Engineer: The target is a carboxypeptidase regulatory-like domain-containing protein from Conchiformibius steedae.

Target sequence: MSLRLPRRAAVSSRYSGRGYIAGTGAGIVTVNGIPARRKIYLYDCASMRCVRSTWSAADGTYRLSHLDHRRDYLLLARDYKGEYEPVAYDFVRPKVDSG

Starting nanobody: EVQLVESGGGLVQPGGSLRLSCTTSTSVTEPIYLGWYRQAPGKQRELVASILGDDRTNYADSMKGRFTISRDNARNTVFLEMNNLTTEDTAVYYCNAMTLDSGGDPHIYWGQGTQVTVSS

Co-folded model of the target and the binder:
Amino acid sequence: MSLRLPRRAAVSSRYSGRGYIAGTGAGIVTVNGIPARRKIYLYDCASMRCVRSTWSAADGTYRLSHLDHRRDYLLLARDYKGEYEPVAYDFVRPKVDSG
Amino acid sequence: EVQLVESGGGLVQPGGSLRLSCTTSTSVTEPIYLGWYRQAPGKQRELVASILGDDRTNYADSMKGRFTISRDNARNTVFLEMNNLTTEDTAVYYCNAMTLDSGGDPHIYWGQGTQVTVSS
Repeated sequence: MSLRLPRRAAVSSRYSGRGYIAGTGAGIVTVNGIPARRKIYLYDCASMRCVRSTWSAADGTYRLSHLDHRRDYLLLARDYKGEYEPVAYDFVRPKVDSG
Repeated sequence: EVQLVESGGGLVQPGGSLRLSCTTSTSVTEPIYLGWYRQAPGKQRELVASILGDDRTNYADSMKGRFTISRDNARNTVFLEMNNLTTEDTAVYYCNAMTLDSGGDPHIYWGQGTQVTVSS
């Protein structure tokens, strides 16, 4: 199953740019310290509109790309099976790719 | 429908303090995110402070050290303590909450706002 076919046209230029938010290393999605696949939602902090969604991989990694790096976001990772509490991070500022 | 009701706004002198409250008007599952936002005249709404379901807090850089977010889950109330206020803090302050429904889907709620005016 492809999770990213095609790029979502509903993403306005207001939220689009060269920024990214990635979960790698210490920033991966975990449940009780174990890397996990979870649904990830990204909200613009100023408006609380959902601007992106994705899934973390089984190793807990994820990447949200093409974000306006000048905005702050709230990231929500939820357990789609309902077994564990959701995890949220606010004031997440995207980084800009160096290459 | 969930309603959030803000209170505690008003007129205060520079250097003064206020405590805002936001209470859920209906029985709702415990929010996973509670936030305070503000909107000054002619400006966009901005996040001031947030508190997560596990009690982690975060603050906008400009508010750090002056504002404190806290909550009382037994009363379904979130607070914003504001100290050392300046005229630049004059704004309508809004409460925001995120809950999950029984299917695990997030829902976002906003209060109607409470006015804070800092003026000598």

Where is the site?

Analyst: It spans target strand residues including Y41, Y43, L74, L76, R78 and A88, and loop residues including C45, M48, P86, D90 and F91. Numbering is sequential along each chain, with no antibody scheme. All structures and binding changes here are computed, not measured.

Engineer: Binder L52 contacts target A88, N96 grazes target M48, and M98 rests on target Y43. Estimate whether L52Y, N96L and M98R together improve, impair or maintain binding.

Analyst: They likely impair predicted binding. No reliable pose emerges. Arginine may dislike its nonpolar surroundings, but no substitution is isolated.

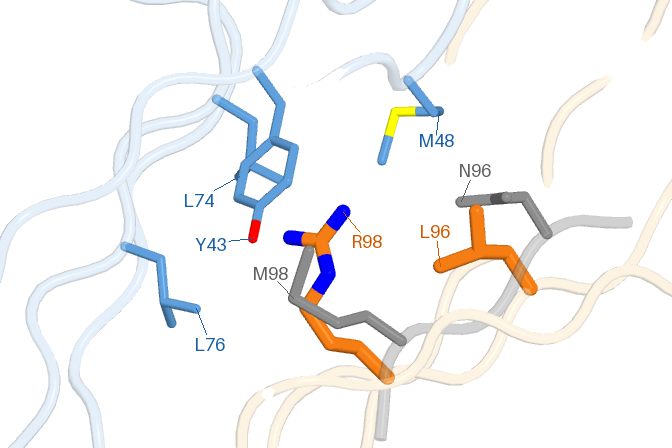
M98R and N96L near target Y43 and M48, with old side chains gray, new ones orange and target residues blue. Each close-up shows one of several predicted models, with close polar atoms joined by dashes; a bond that most other predictions lack is treated as absent in the text.

Engineer: Binder N58 hydrogen-bonds to target D90, D105 pairs with target R78, and P106 lies against target Y41 and L76. What is expected from N58L, D105W and P106M?

Analyst: Probably diminished binding in the model. Placement is uncertain, though removing a hydrogen bond and a salt bridge could contribute.

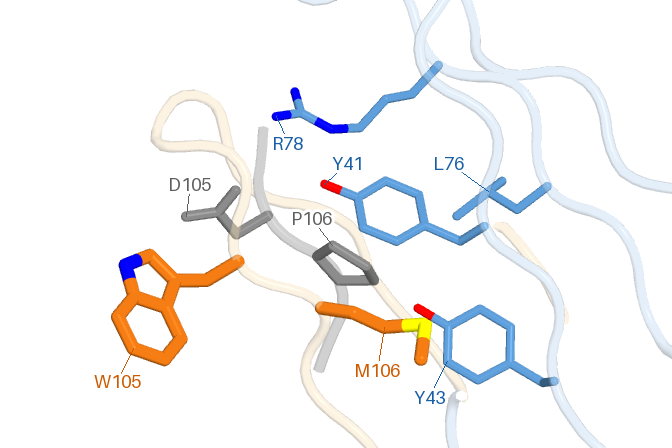
P106M and D105W laid onto the parent pose, near target Y41, L76 and R78.

Engineer: Binder T29, in CDR1, makes no steady contact. Briefly, what should T29S do?

Analyst: It is expected to have essentially no effect. Serine makes no steady contact either, and the parent sequence stays.

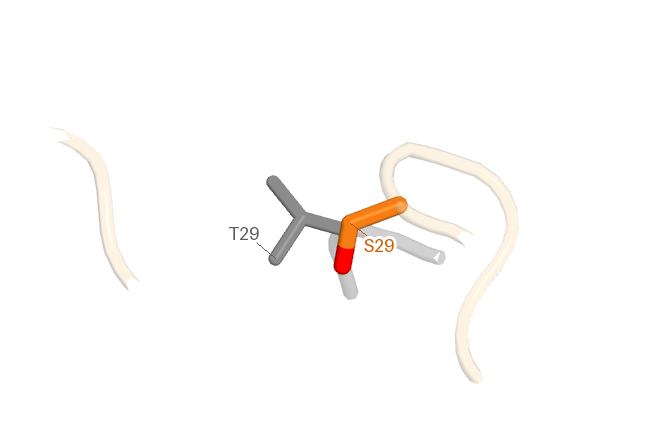
T29S, with no target residue close enough to draw.

Engineer: In CDR3, P106 touches target Y41 and L76, and I108 target Y43 and M48. Does P106L with I108V reduce binding?

Analyst: Yes, predicted binding falls. Without a dependable pose, contacts cannot explain why.

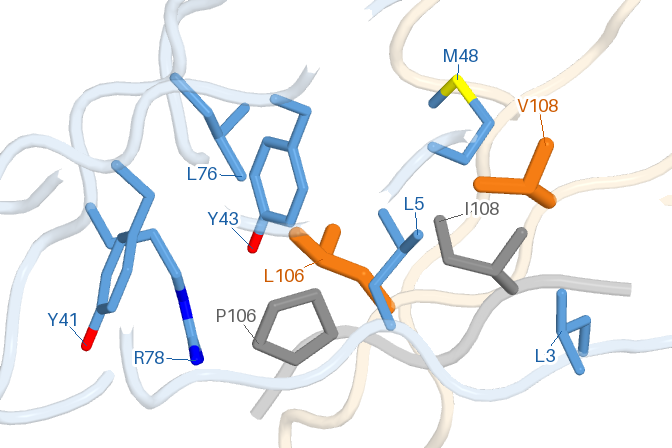
P106L and I108V near target Y41, Y43, M48 and L76.

Engineer: Estimate the effect of P106T alone, at that contact with target Y41 and L76.

Analyst: It likely impairs modelled binding, and placement is unresolved. Threonine is polar and branches beside the backbone, either of which may suit this nonpolar spot poorly.

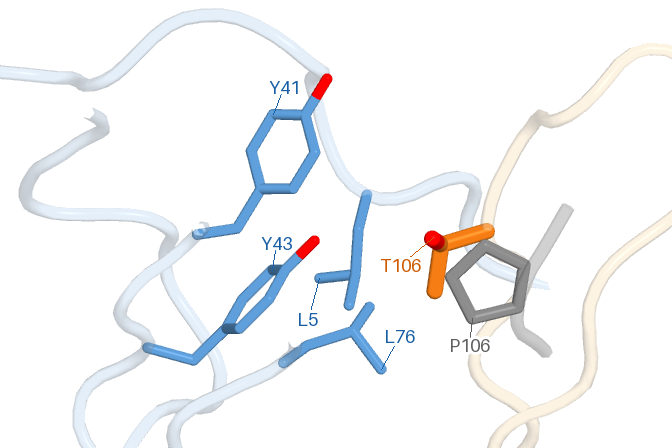
P106T near target Y41 and L76.

Engineer: Binder I32 and L100 both touch target P86, while I32 and P106 share target L76. What is expected from I32L, L100H and P106K?

Analyst: Probably diminished binding, as computed. The mutant has no trustworthy pose; histidine and lysine may be too polar here.

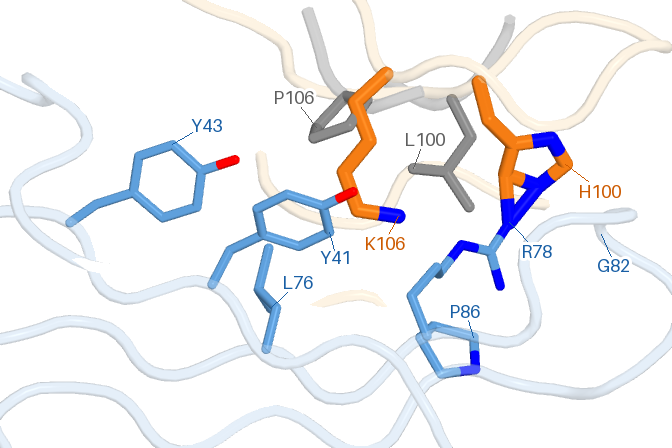
P106K and L100H near target Y41, L76 and P86.

Engineer: S50, in CDR2, hydrogen-bonds to target D90. In short, what should S50K do?

Analyst: Binding is expected to stay about level, so it is not kept. Lysine forms a salt bridge with target D90, but the pose shifts. Lost packing at target A88 and M48, and binder E30 nearing the like-charged target E85, may offset that gain.

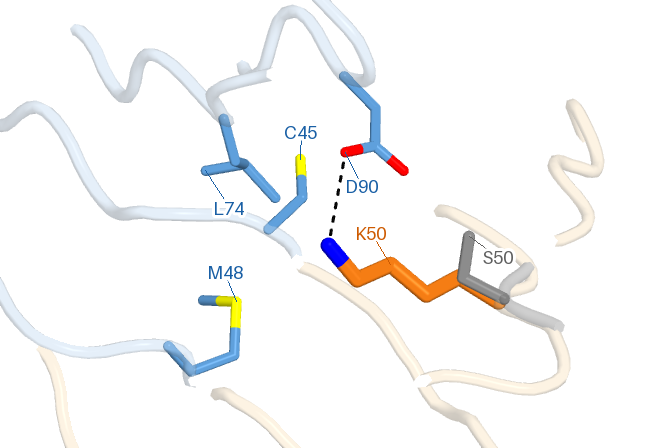
S50K near target D90, with the old binder laid onto the new pose.

Engineer: Binder T29 lacks steady contacts, and M98, in CDR3, rests on target Y43. Does T29S with M98L reduce binding?

Analyst: No, predicted binding increases, and this mutant becomes the parent sequence. Leucine reaches both target Y43 and M48, although binder W110 loses its packing on the latter. Since T29S alone was neutral, leucine's fit probably explains the gain.

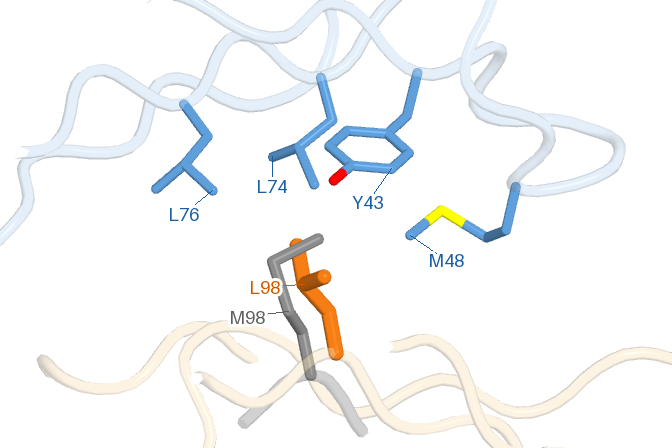
M98L near target Y43 and M48.

Engineer: Binder Y33 contacts target M48 and L74, while L98 and I108 cover target Y43 and M48. Estimate the effect of Y33I, L98V and I108T.

Analyst: They likely impair predicted binding severely. No clear pose remains; shrinking all these side chains may leave the patch around target M48 poorly covered.

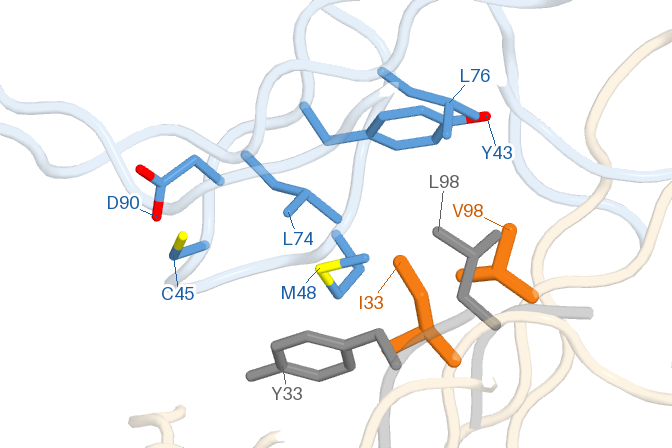
Y33I and L98V near target Y43, M48 and L74.

Engineer: Binder L52 now lies against target D90, and P106 still against target Y41 and L76. What is expected from L52H with P106V?

Analyst: Probably diminished binding in the model. Histidine hydrogen-bonds to the backbone of target A88, and valine trades target Y41 for L5. The pose shifts and binder Y37 loses its hydrogen bond to the backbone of target C45, which may outweigh the new contacts.

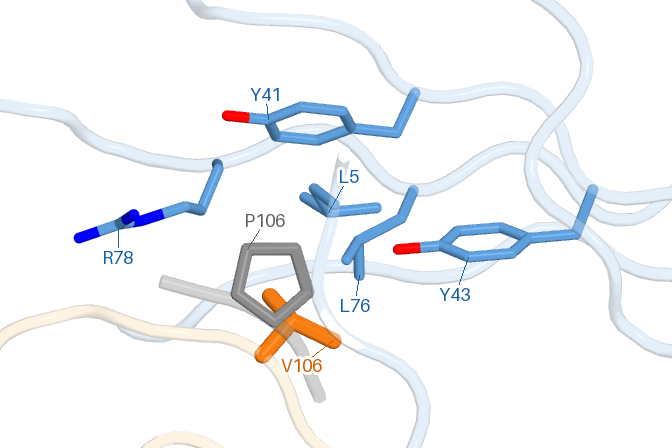
P106V near target L5, Y41 and L76.

Engineer: In CDR3, G103 grazes target R78, and the G104 backbone hydrogen-bonds to it. Briefly, what should G103A with G104A do?

Analyst: Little effect is expected, and neither is kept. The hydrogen bond survives, probably because it needs no side chain, and binder A104 adds contact with target Y80.

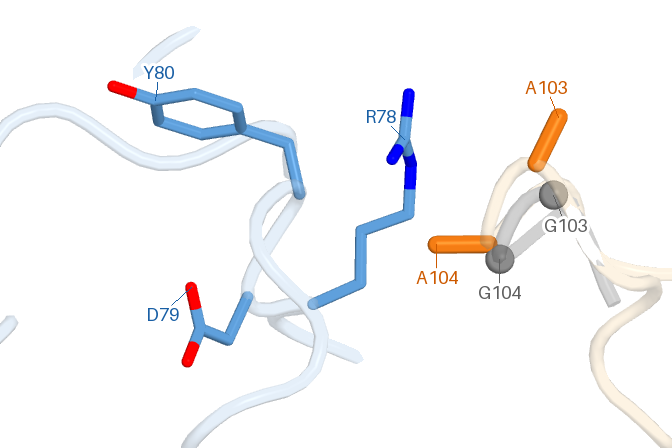
G104A and G103A near target R78 and Y80.

Engineer: V28, in CDR1, has no steady contact, and binder P106 meets target Y41 and L76. Does V28F with P106I reduce binding?

Analyst: Yes, predicted binding drops sharply, with no reliable placement. Isoleucine branches like threonine and valine and may fit badly, but V28F could also contribute.

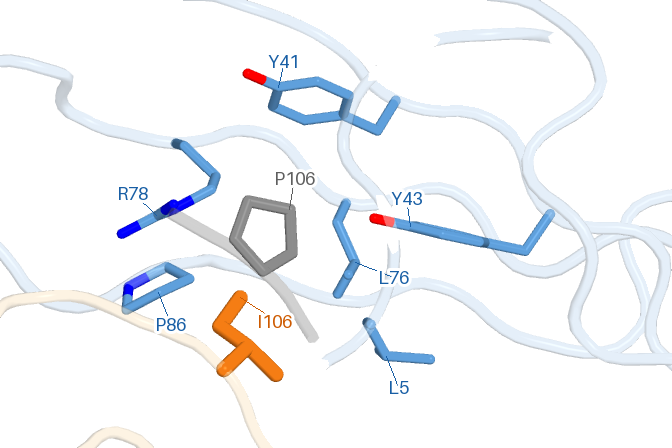
P106I near target Y41 and L76.

Engineer: Binder Y33 touches target M48 and L74, and G103 skims target R78. Estimate the effect of Y33N with G103A.

Analyst: They likely maintain modelled binding, leaving the parent sequence unchanged. Asparagine keeps only the target L74 contact, and alanine still skims target R78. The aromatic ring seems dispensable.

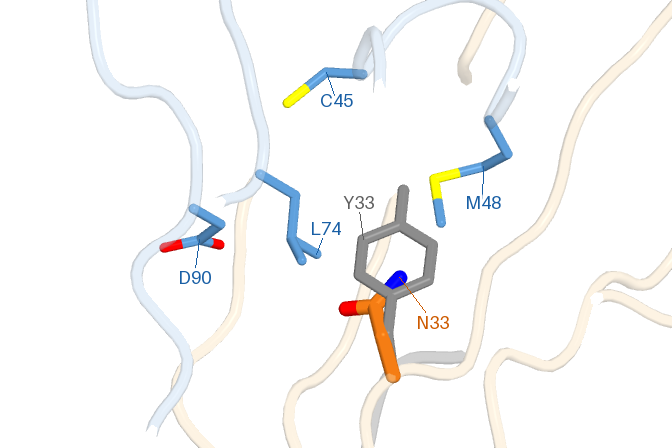
Y33N near target M48 and L74.

Engineer: Binder R56 hydrogen-bonds to target A88's backbone and N58 to target D90, while L98 covers target Y43 and M48. What is expected from R56L, N58D and L98S?

Analyst: Probably greatly diminished binding, as computed. The pose is unresolved. Aspartate could repel target D90, leucine's side chain cannot hydrogen-bond, and serine offers little nonpolar surface.

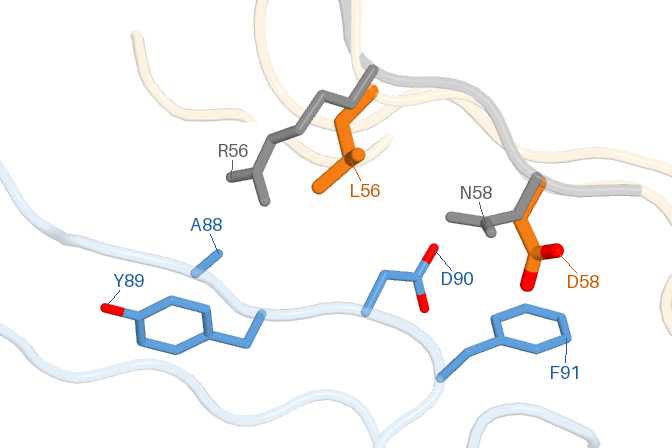
N58D and R56L laid onto the parent pose, near target A88 and D90.

Engineer: Y33, in CDR1, sits against target M48 and L74. In short, what should Y33R do?

Analyst: It is expected to enhance binding, and it joins the parent sequence. Arginine keeps both contacts and adds a salt bridge with target D90. Its long stem probably replaces the ring's packing while its charged tip reaches the acid.

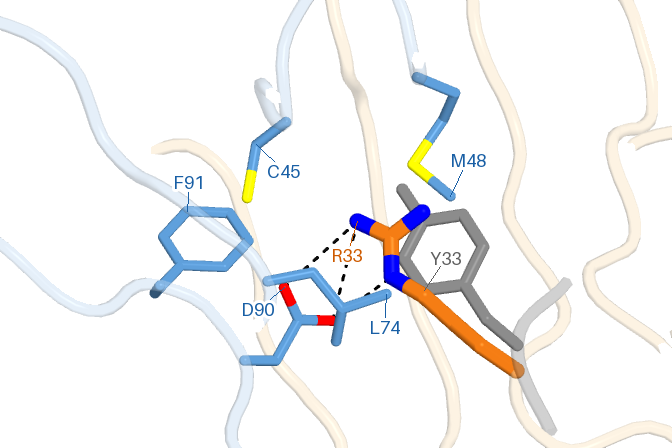
Y33R near target M48, L74 and D90.

Engineer: Binder I32 touches target P86, P106 target Y41 and L76, and I108 target Y43 and M48. Do I32V, P106L and I108V reduce binding?

Analyst: No, predicted binding increases, and all three enter the parent sequence. Their partners persist, except that V108 leaves target Y43. Binder Y37 and L47 gain packing on target C45, and R56 on target Y89, while binder D105 loses its salt bridge. P106L with I108V fared worse earlier, so I32V or the changed parent sequence may let them settle differently.

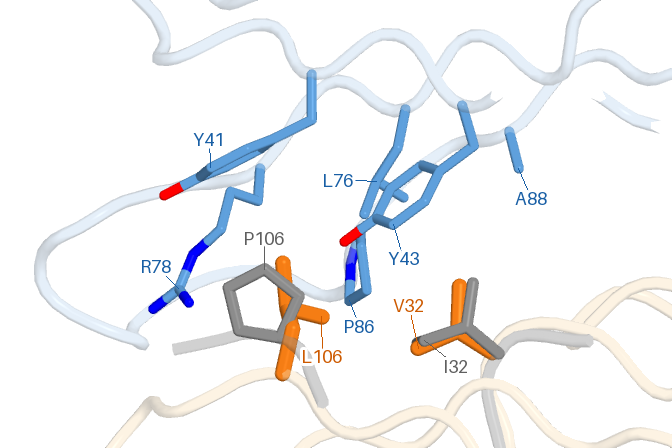
P106L and I32V near target Y41, L76 and P86.

Engineer: Binder N96 grazes target M48, L100 rests on target P86, and D105 now only brushes target R78. Estimate the effect of N96Y, L100W and D105N.

Analyst: They likely impair predicted binding severely. The pose is different: tryptophan meets target I21, P94 and K95, asparagine meets target G23, and tyrosine has no steady partner. The larger rings may not fit the original arrangement.

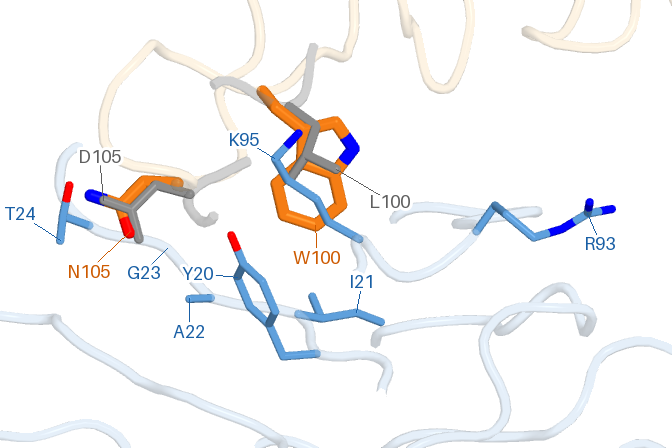
L100W and D105N near target I21, G23 and K95, with the old binder laid onto the new pose.

Engineer: Binder S50 still hydrogen-bonds to target D90. What is expected from S50A?

Analyst: Probably diminished binding in the model. Alanine only brushes target D90, and some packing on target P86 and C45 disappears. Since lysine was tolerated earlier, this position seems to need a polar partner for the acid.

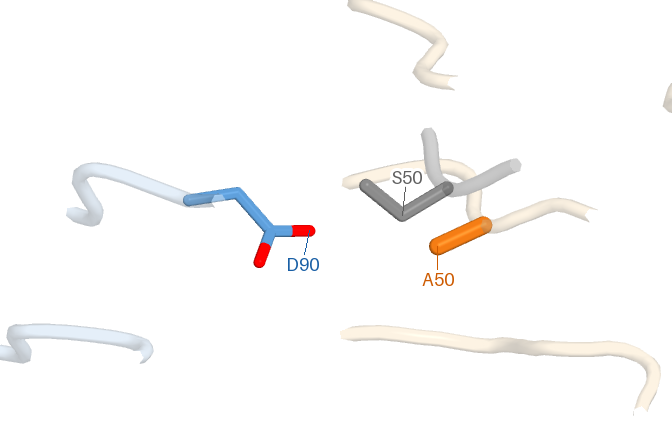
S50A near target D90.

Engineer: Which design is best overall?

Analyst: The one carrying T29S, I32V, Y33R, M98L, P106L and I108V. It is predicted to bind far better than the start, with moderate confidence in its interface.

Its sequence: EVQLVESGGGLVQPGGSLRLSCTTSTSVSEPVRLGWYRQAPGKQRELVASILGDDRTNYADSMKGRFTISRDNARNTVFLEMNNLTTEDTAVYYCNALTLDSGGDLHVYWGQGTQVTVSS

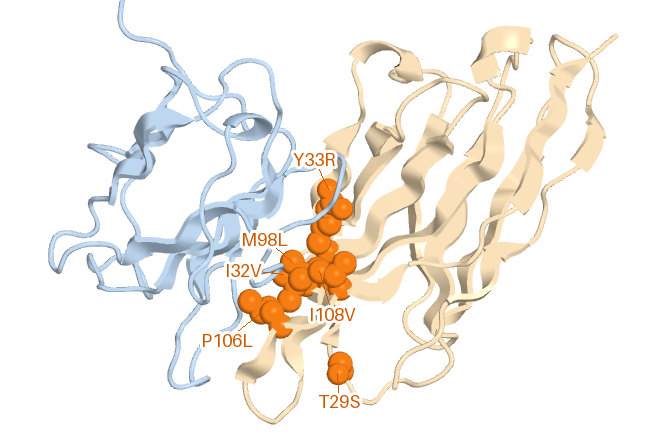
The final complex, with the target pale blue, the binder pale orange and side chains that differ from the start as orange spheres.

Engineer: What does this target want from a binder?

Analyst: The predictions favor medium-sized nonpolar side chains on its hydrophobic face: binder L98 on target Y43 and M48, and binder V32 and L100 on target P86. Against target Y41 and L76, they favor proline at binder position 106, or leucine in the final combination. Target D90 is best met by binder R33 and a hydrogen-bond donor at position 50, while binder Y37 and R56 hold the target backbone.

They disfavor removing that donor or putting threonine at 106. Less certainly, because the substitutions came in groups, they disfavor small or charged residues at binder position 98, bulky rings at 96 and 100, and an acid facing target D90.